Client: The target is the tRNA threonylcarbamoyladenosine biosynthesis protein TsaE from Bacteroidota: MSQHIIPIPRLEALPQVAASFATLVEERGIIAFWGGMGFGKTTFIKALARHWEVLDEVTSPTFSLINEYHTANGQRVYHMDFYRIESLDEAFDLGLEDYFNDPNARVLMEWPSVVEPLLPQDRLDVTLAVDDDGLRTISFTL

The starting nanobody, numbered sequentially, is: DVQLQASGGGSVQAGGSLRLSCVASQNIFRKVLSGWYRQVPGSQRERVALIHDDITAYAGSVEGRFTISRDNAKNSIYLQMNNLKPEDSAVYYCRAHLGGIYWGQGTQVTVSS

In silico complex, binder last:
């Protein structure tokens, strides 16, 4: 077990942060992002998608719930945002198992708390935090 | 277990410079979050500078004056402290986060007016 923390000192550091993160987690296909409003979840996901050479415009899927992107080498990236989901019944109706079981895809989830009982056990949980001095960090355990 | 040994503290006049060193017993600094914290008596330790890979972060009070760096061949990180002020006086600790938190022994920095 190894806990990792990567600082995000400024927006210009995001390409390097995304590259370092991607190298460390390269085999993890399902990633849940935890953290409060404005902590930078979508901004980091955009940088990570750029690192993976996603061809699509990456936008917050708050209203669409799930966006599907494609990388230059043909992999799929599902970008999910459960902020507006109010119950497990709503989450169940999304059929999330089909996304989690796609072997040629990565899944990136924002606001996973309401759907947590439906999340696979082998997921990577990534926490975005802002410390007392305003420094953003991402942390996770491999 | 990993052991960290900090050194390089001392006394200087305001405006002066010091360089702190932290040597690890193992080659750990390449891919772990590490850095420097400082503490004055009666206060909590405060973050001064962090490094992970090539990414650096600084406390606002030291940005522009302090530079953290890493030398993997020497299993070391450094803190170059320039334009020192009396408020920089503290015990400085290095820290590494490798499956747990490891602290070095402190090194005293004293900046005179």
């Amino acid at each position: 077990m190894s806990q990792h923390i990567i600082p995000i000192p400024r927006l210009e550091a995001l390409p390097q942060v995304a590259a370092s993160f991607a190298t460390l987690v390269e085999e993890r296909g399902i990633i849940a992002f935890w953290g409060g409003m404005g902590f930078g979840k979508t901004t980091f996901i955009k940088a990570l998608a750029r690192h993976w050479e996603v061809l699509d415009e990456v936008t917050s899927p708050t209203f669409s719930l799930i966006n599907e992107y494609h990388t230059a080498n043909g992999q799929r990236v599902y970008h999910m945002d459960f902020y507006r989901i109010e119950s497990l019944d709503e989450a169940f109706d999304l059929g999330l198992e089909d996304y989690f079981n796609d072997p040629n895809a990565r899944v990136l989830m924002e606001w996973p708390s309401v759907v947590e009982p439906l999340l696979p056990q082998d997921r990577l949980d990534v926490t975005l935090a802002v410390d007392d001095d305003g420094l953003r960090t991402i942390s996770f355990t491999l | 277990d990993v052991q960290l040994q900090a050194s390089g503290g001392g006394s200087v006049q305001a405006g002066g410079s010091l360089r702190l060193s932290c040597v690890a017993s193992q080659n750990i600094f390449r891919k772990v979050l590490s850095g420097w914290y400082r503490q004055v008596p009666g206060s909590q330790r405060e973050r001064v500078a962090l490094i992970h890979d090539d990414i650096t972060a600084y406390a606002g009070s030291v940005e522009g004056r302090f530079t953290i760096s890493r030398d993997n061949a020497k299993n070391s990180i450094y803190l170059q402290m320039n334009n020192l002020k009396p408020e920089d006086s503290a015990v400085y600790y290095c820290r590494a986060h490798l499956g747990g938190i490891y602290w070095g022994q402190g090194t005293q920095v004293t900046v005179s007016s």

Consultant: Every structure and binding outcome here is a computed prediction, and none is a measurement.

Client: What happens with binder Leu33 to Phe, Ile55 to Ala and Ala57 to His?

Consultant: The starting design has no reliable pose, so these residues have no known partners. The combination is predicted to be harmful. The variant also fails to settle, leaving no contacts to explain why. The start remains the running best.

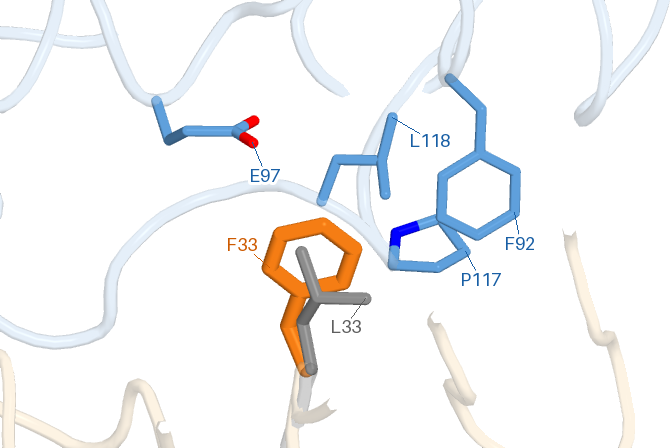
Leu33 to Phe, overlaid near target Phe92 and Leu118, with the old side chain gray, the new orange and target residues blue. Only one of the repeated predictions is pictured each time, with dashes for its possible hydrogen bonds; the discussion ignores those that don't recur across predictions.

Client: And His52 to Phe, Asp54 to Val and Ile101 to Ser?

Consultant: Again, the old contacts are unknown. This set is predicted to be helpful and becomes the running best. A pose emerges, with Phe52 against target Ile6 and Pro7, Val54 against target Gln16, and Ser101 making no lasting contact. A more hydrophobic CDR2 loop plausibly suits this surface, though no replacement is isolated.

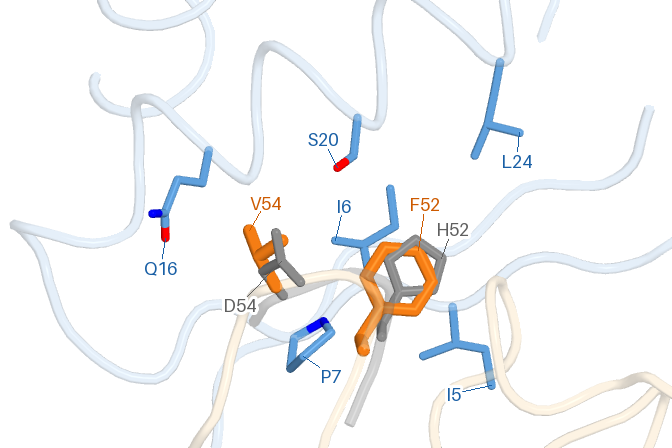
His52 to Phe and Asp54 to Val, with target Ile6, Pro7 and Gln16.

Client: What about Lys31 to Tyr, in CDR1?

Consultant: Lys31 has no stable partner. The replacement is predicted to be very helpful and is carried forward. Tyr31 rests on target Leu24, and binder Phe52 now also reaches target Ile5. The ring probably covers a hydrophobic helix surface that the charged lysine leaves unused.

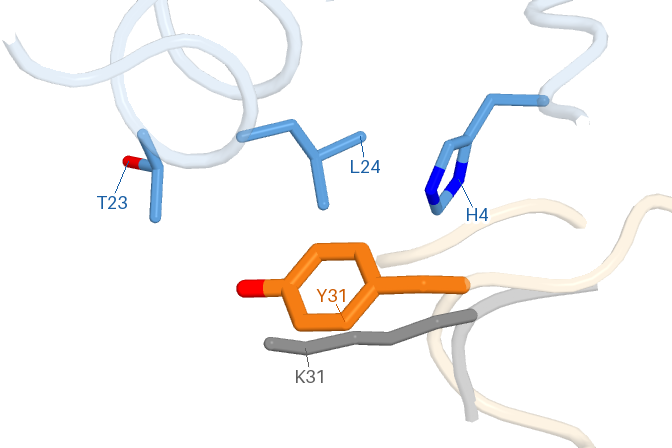
Lys31 to Tyr, with target Thr23 and Leu24.

Client: Suppose we take Tyr31 to His, Leu33 to Ile and Ile55 to Met?

Consultant: On the target, Tyr31 touches Leu24, Leu33 meets Ile5 and Pro7, and Ile55 contacts Pro9, Gln16 and Val17. Changing them together is predicted to be very harmful. The pose becomes uncertain, and blame could lie with any of them.

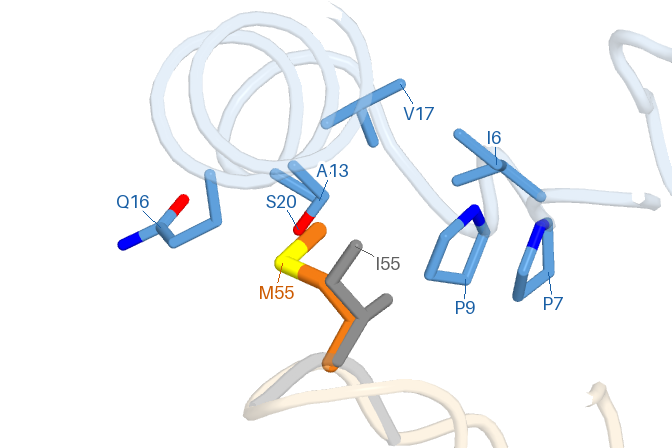
Ile55 to Met, overlaid beside target Pro9, Gln16 and Val17.

Client: And Leu33 to Ile alone?

Consultant: Leu33 lies against target Ile5 and Pro7. Even this replacement is predicted to be severely harmful, leaving no dependable pose. Isoleucine is similarly hydrophobic but branches nearer the backbone, so shape probably matters. It could account for the previous result by itself.

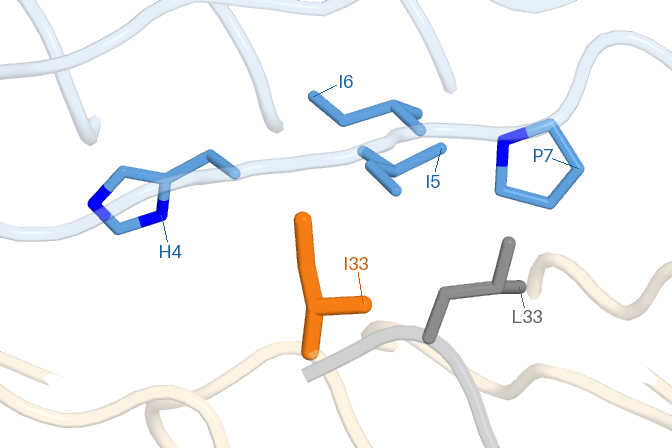
Leu33 to Ile, with target Ile5 and Pro7.

Client: How do Tyr31 to Thr, Leu50 to Ile and Ile55 to Pro fare?

Consultant: Tyr31 covers target Leu24, Leu50 grazes target Leu135, and Ile55 sits against target Pro9, Gln16 and Val17. The variant is predicted to be strongly harmful, with no settled placement. Threonine may be too short and proline may distort the loop, but their effects are inseparable.

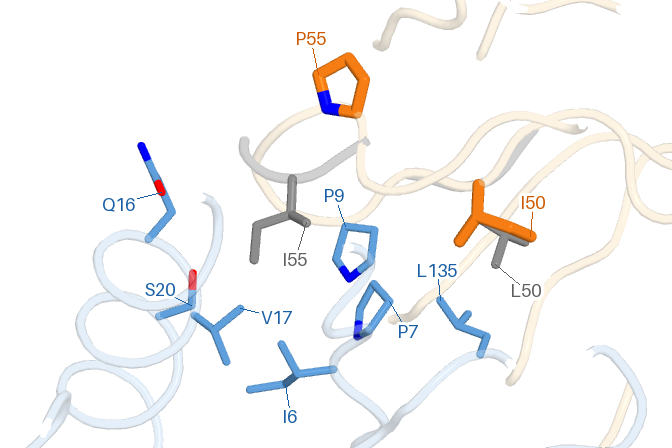
Ile55 to Pro and Leu50 to Ile, overlaid beside target Pro9, Val17 and Leu135.

Client: What of Tyr31 to Val, Phe52 to Tyr and Asp53 to Asn?

Consultant: Tyr31 and Phe52 share target Leu24, and Phe52 also spans target Ile5, Ile6 and Pro7. Asp53 hydrogen-bonds to target Ser20. Together, the replacements are predicted to be very harmful. Asn53 keeps the bond, but Val31 has no regular partner and Tyr52 retains only target Ile6 and Pro7. Lost hydrophobic packing is a likely cause.

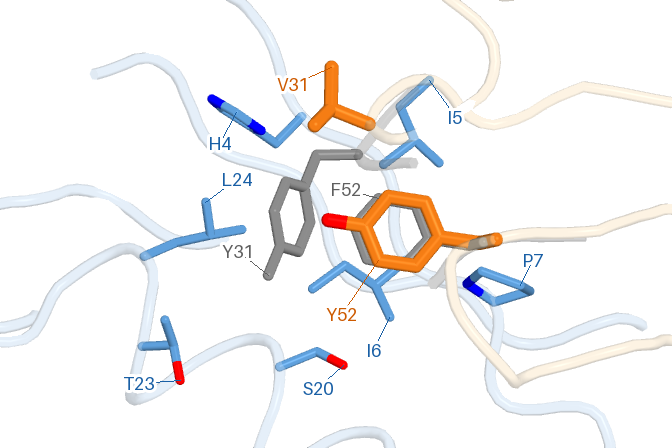
Phe52 to Tyr and Tyr31 to Val, with target Ile6, Pro7 and Leu24.

Client: And Tyr31 to Leu, Leu33 to Tyr and Ile55 to Arg?

Consultant: The original residues all meet hydrophobic parts of the target, including Leu24, Pro7 and Val17 respectively. This combination is predicted to be highly harmful, and no trustworthy pose remains. Burying arginine or crowding position 33 could each contribute. The Lys31 to Tyr variant stays the running best.

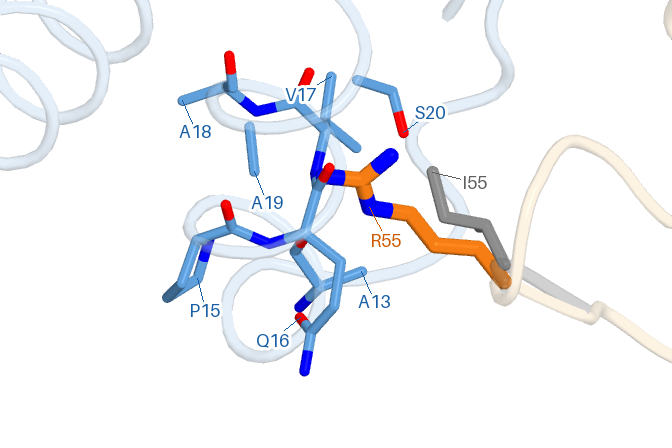
Ile55 to Arg, overlaid beside target Gln16, Val17 and Ser20.

Client: What does Phe52 to Leu do?

Consultant: Phe52 bridges the target's strand, at Ile5, Ile6 and Pro7, and its helix at Leu24. Leucine is predicted to be very harmful here. The binder loses its defined position, suggesting that a smaller hydrophobic group cannot fill in for the broad, flat ring.

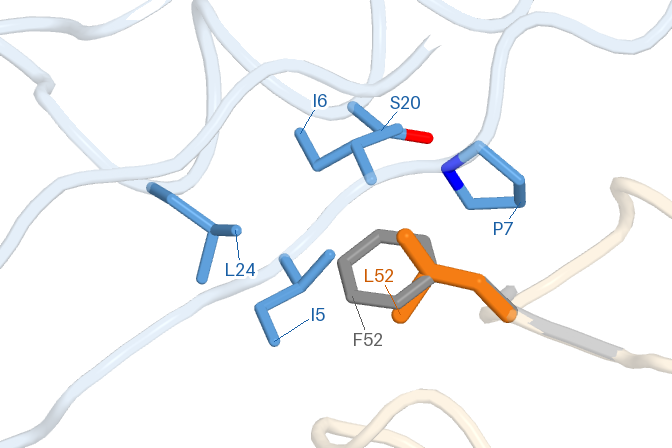
Phe52 to Leu, overlaid beside target Ile6, Pro7 and Leu24.

Client: How about His97 to Arg, in CDR3?

Consultant: His97 leans on target Ile5. Arginine is predicted to be helpful, giving a new running best. It keeps that contact and adds a salt bridge to target Asp131, probably because its long chain can pack while delivering a positive charge. Binder Leu50 now sits against target Pro7 and Leu135, while Phe52 releases target Leu24.

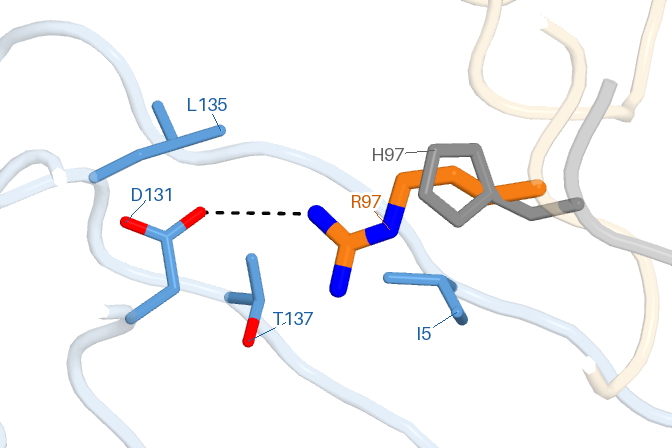
His97 to Arg, with target Ile5 and Asp131.

Client: And Ile55 to Leu?

Consultant: Ile55 nestles against target Pro9, Gln16 and Val17. The swap is predicted to be severely harmful. Leu55 trades target Pro9 for Pro7, binder Leu50 loses that same Pro7, and binder Thr56 loses its backbone hydrogen bond to target Arg10. The different branching seems to shift the loop.

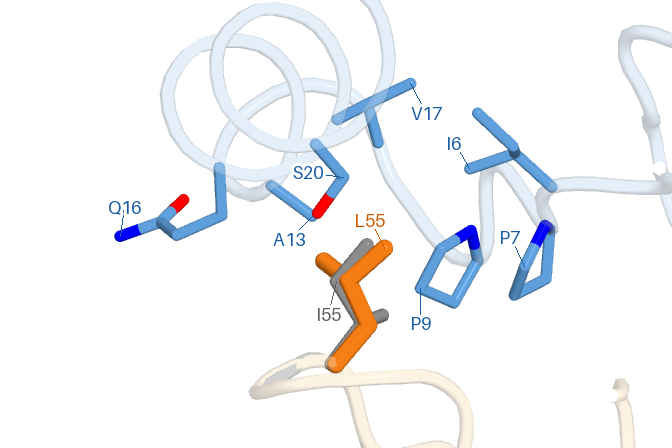
Ile55 to Leu, with target Pro7, Pro9, Gln16 and Val17.

Client: What about Phe52 to Lys?

Consultant: In the running best, Phe52 touches target Ile5, Ile6, Pro7 and Ser20. Lysine is predicted to be very harmful, with no convincing pose. It probably loses the ring's packing while bringing a charge into a largely nonpolar site.

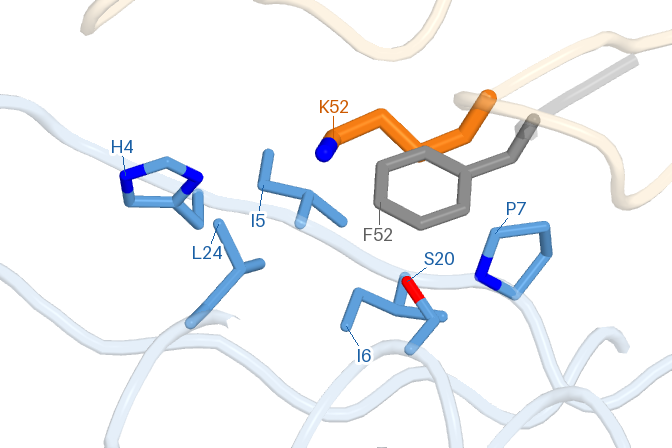
Phe52 to Lys, with target Ile5, Ile6, Pro7 and Ser20.

Client: And Thr56 to Asn?

Consultant: Thr56 hydrogen-bonds through its backbone to target Arg10. This replacement is predicted to be harmless, with essentially no change, and is not kept. Asn56 makes the same bond, presumably because the side chain takes no part in it.

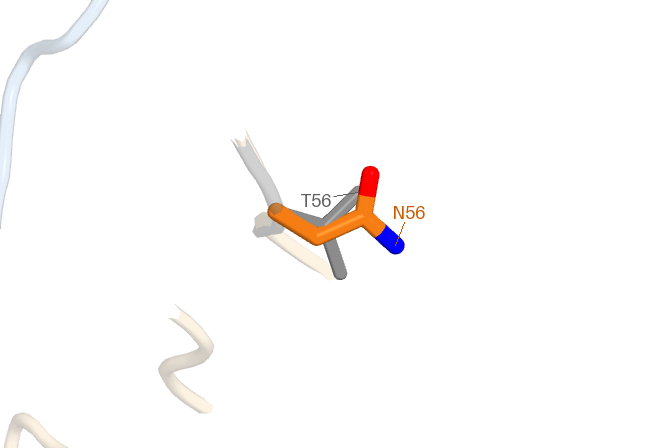
Thr56 to Asn, with no target residue near enough to draw.

Client: What follows from Phe52 to Ile, Thr56 to Asp and Arg97 to Phe?

Consultant: Phe52 covers the patch around target Pro7, Thr56 bonds to target Arg10, and Arg97 meets target Ile5 and Asp131. The set is predicted to be strongly harmful, and the placement becomes unreliable. Losing the ring at 52 and the charge at 97 are both plausible causes, so Asp56 cannot be judged.

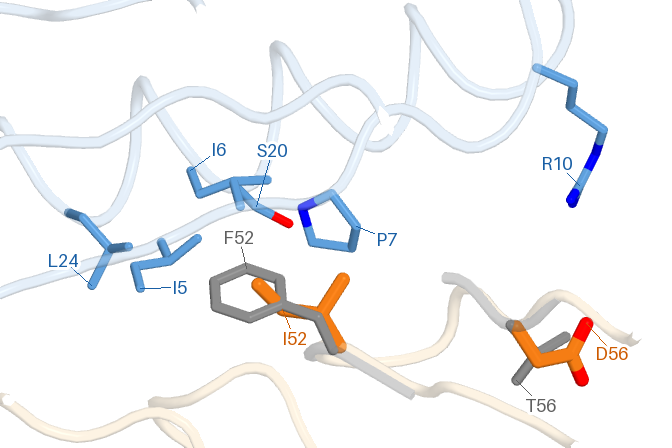
Phe52 to Ile and Thr56 to Asp, overlaid beside target Ile6, Pro7 and Arg10.

Client: And Thr56 to Trp, Ala57 to Tyr and Gly99 to Thr?

Consultant: Thr56 and Gly99 make backbone hydrogen bonds to target Arg10 and Gln3 respectively, while Ala57 touches target Pro9. These replacements are predicted to be harmful. Trp56 keeps its bond and adds packing on Arg10, and Tyr57 stays on Pro9, but Thr99 only brushes target Met1 and Gln3. Binder Arg97 loses its salt bridge, and Leu50 leaves target Pro7 and Leu135. The added bulk may nudge the binder out of position.

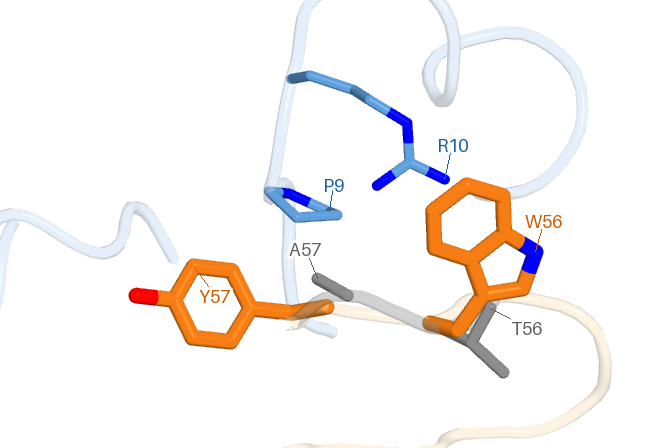
Thr56 to Trp and Ala57 to Tyr, with target Pro9 and Arg10.

Client: What about Ile28 to Leu, Ser34 to Met and Ala57 to Asp?

Consultant: Ile28 and Ser34 have no consistent target partners, and Ala57 touches target Pro9. The combination is predicted to be helpful and becomes the running best. Asp57 keeps Pro9 and forms a salt bridge with target Arg10, while Leu28 and Met34 still lack steady contacts. Binder Tyr31 gains target Ser20, and binder Arg47 hydrogen-bonds to the backbone of target Asp133. The charge pair is an appealing explanation, but the other replacements could help indirectly.

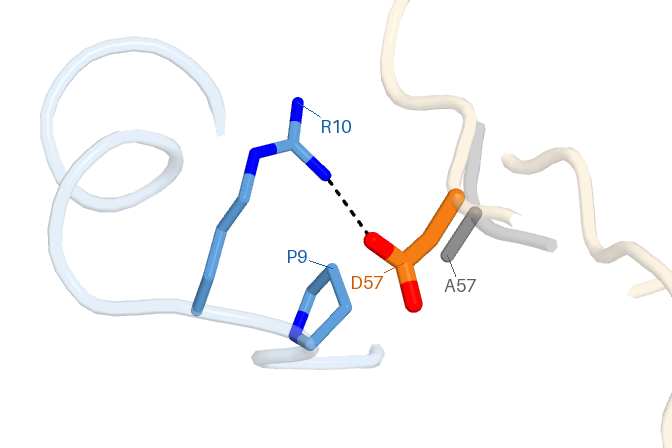
Ala57 to Asp, with target Pro9 and Arg10.

Client: Which design is best overall?

Consultant: That last variant, which has a confidently modelled interface and is predicted to be far better than the start. Its sequence is: DVQLQASGGGSVQAGGSLRLSCVASQNLFRYVLMGWYRQVPGSQRERVALIFDVITDYAGSVEGRFTISRDNAKNSIYLQMNNLKPEDSAVYYCRARLGGSYWGQGTQVTVSS

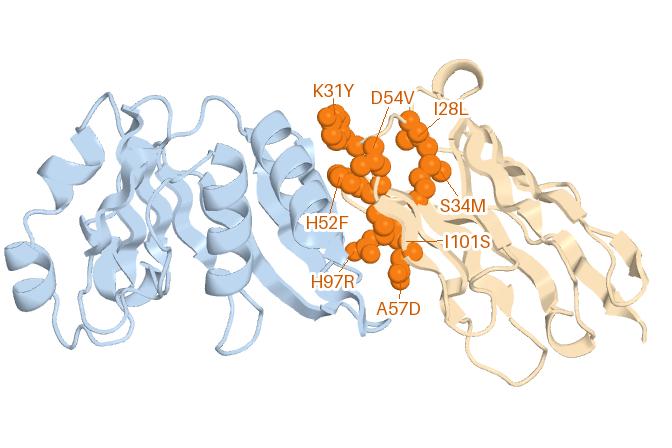
The final complex, with the target pale blue, the binder pale orange and side chains differing from the start as orange spheres.

Client: So what does this target want from a binder?

Consultant: The predictions favor closely fitted hydrophobic side chains across the target's N-terminal strand and neighboring helix. That means binder Tyr31 on target Ser20 and Leu24, Leu33 and Leu50 on target Pro7, Phe52 on target Ile6 and Pro7, and Ile55 against target Pro9, Gln16 and Val17, with Val54 alongside.

Around that core, they favor complementary polar groups. Binder Arg97 pairs with target Asp131, and Asp57 with target Arg10. Binder Arg47, Arg95 and Tyr37 converge on target Asp133, though none of them is varied. Binder Asp53 hydrogen-bonds to target Ser20, and position 56 bonds through its backbone, accepting threonine or asparagine.

Above all, the predictions argue against giving up the phenylalanine at binder position 52, or exchanging leucine and isoleucine at 33 or 55. At these positions, shape appears to matter as well as hydrophobicity.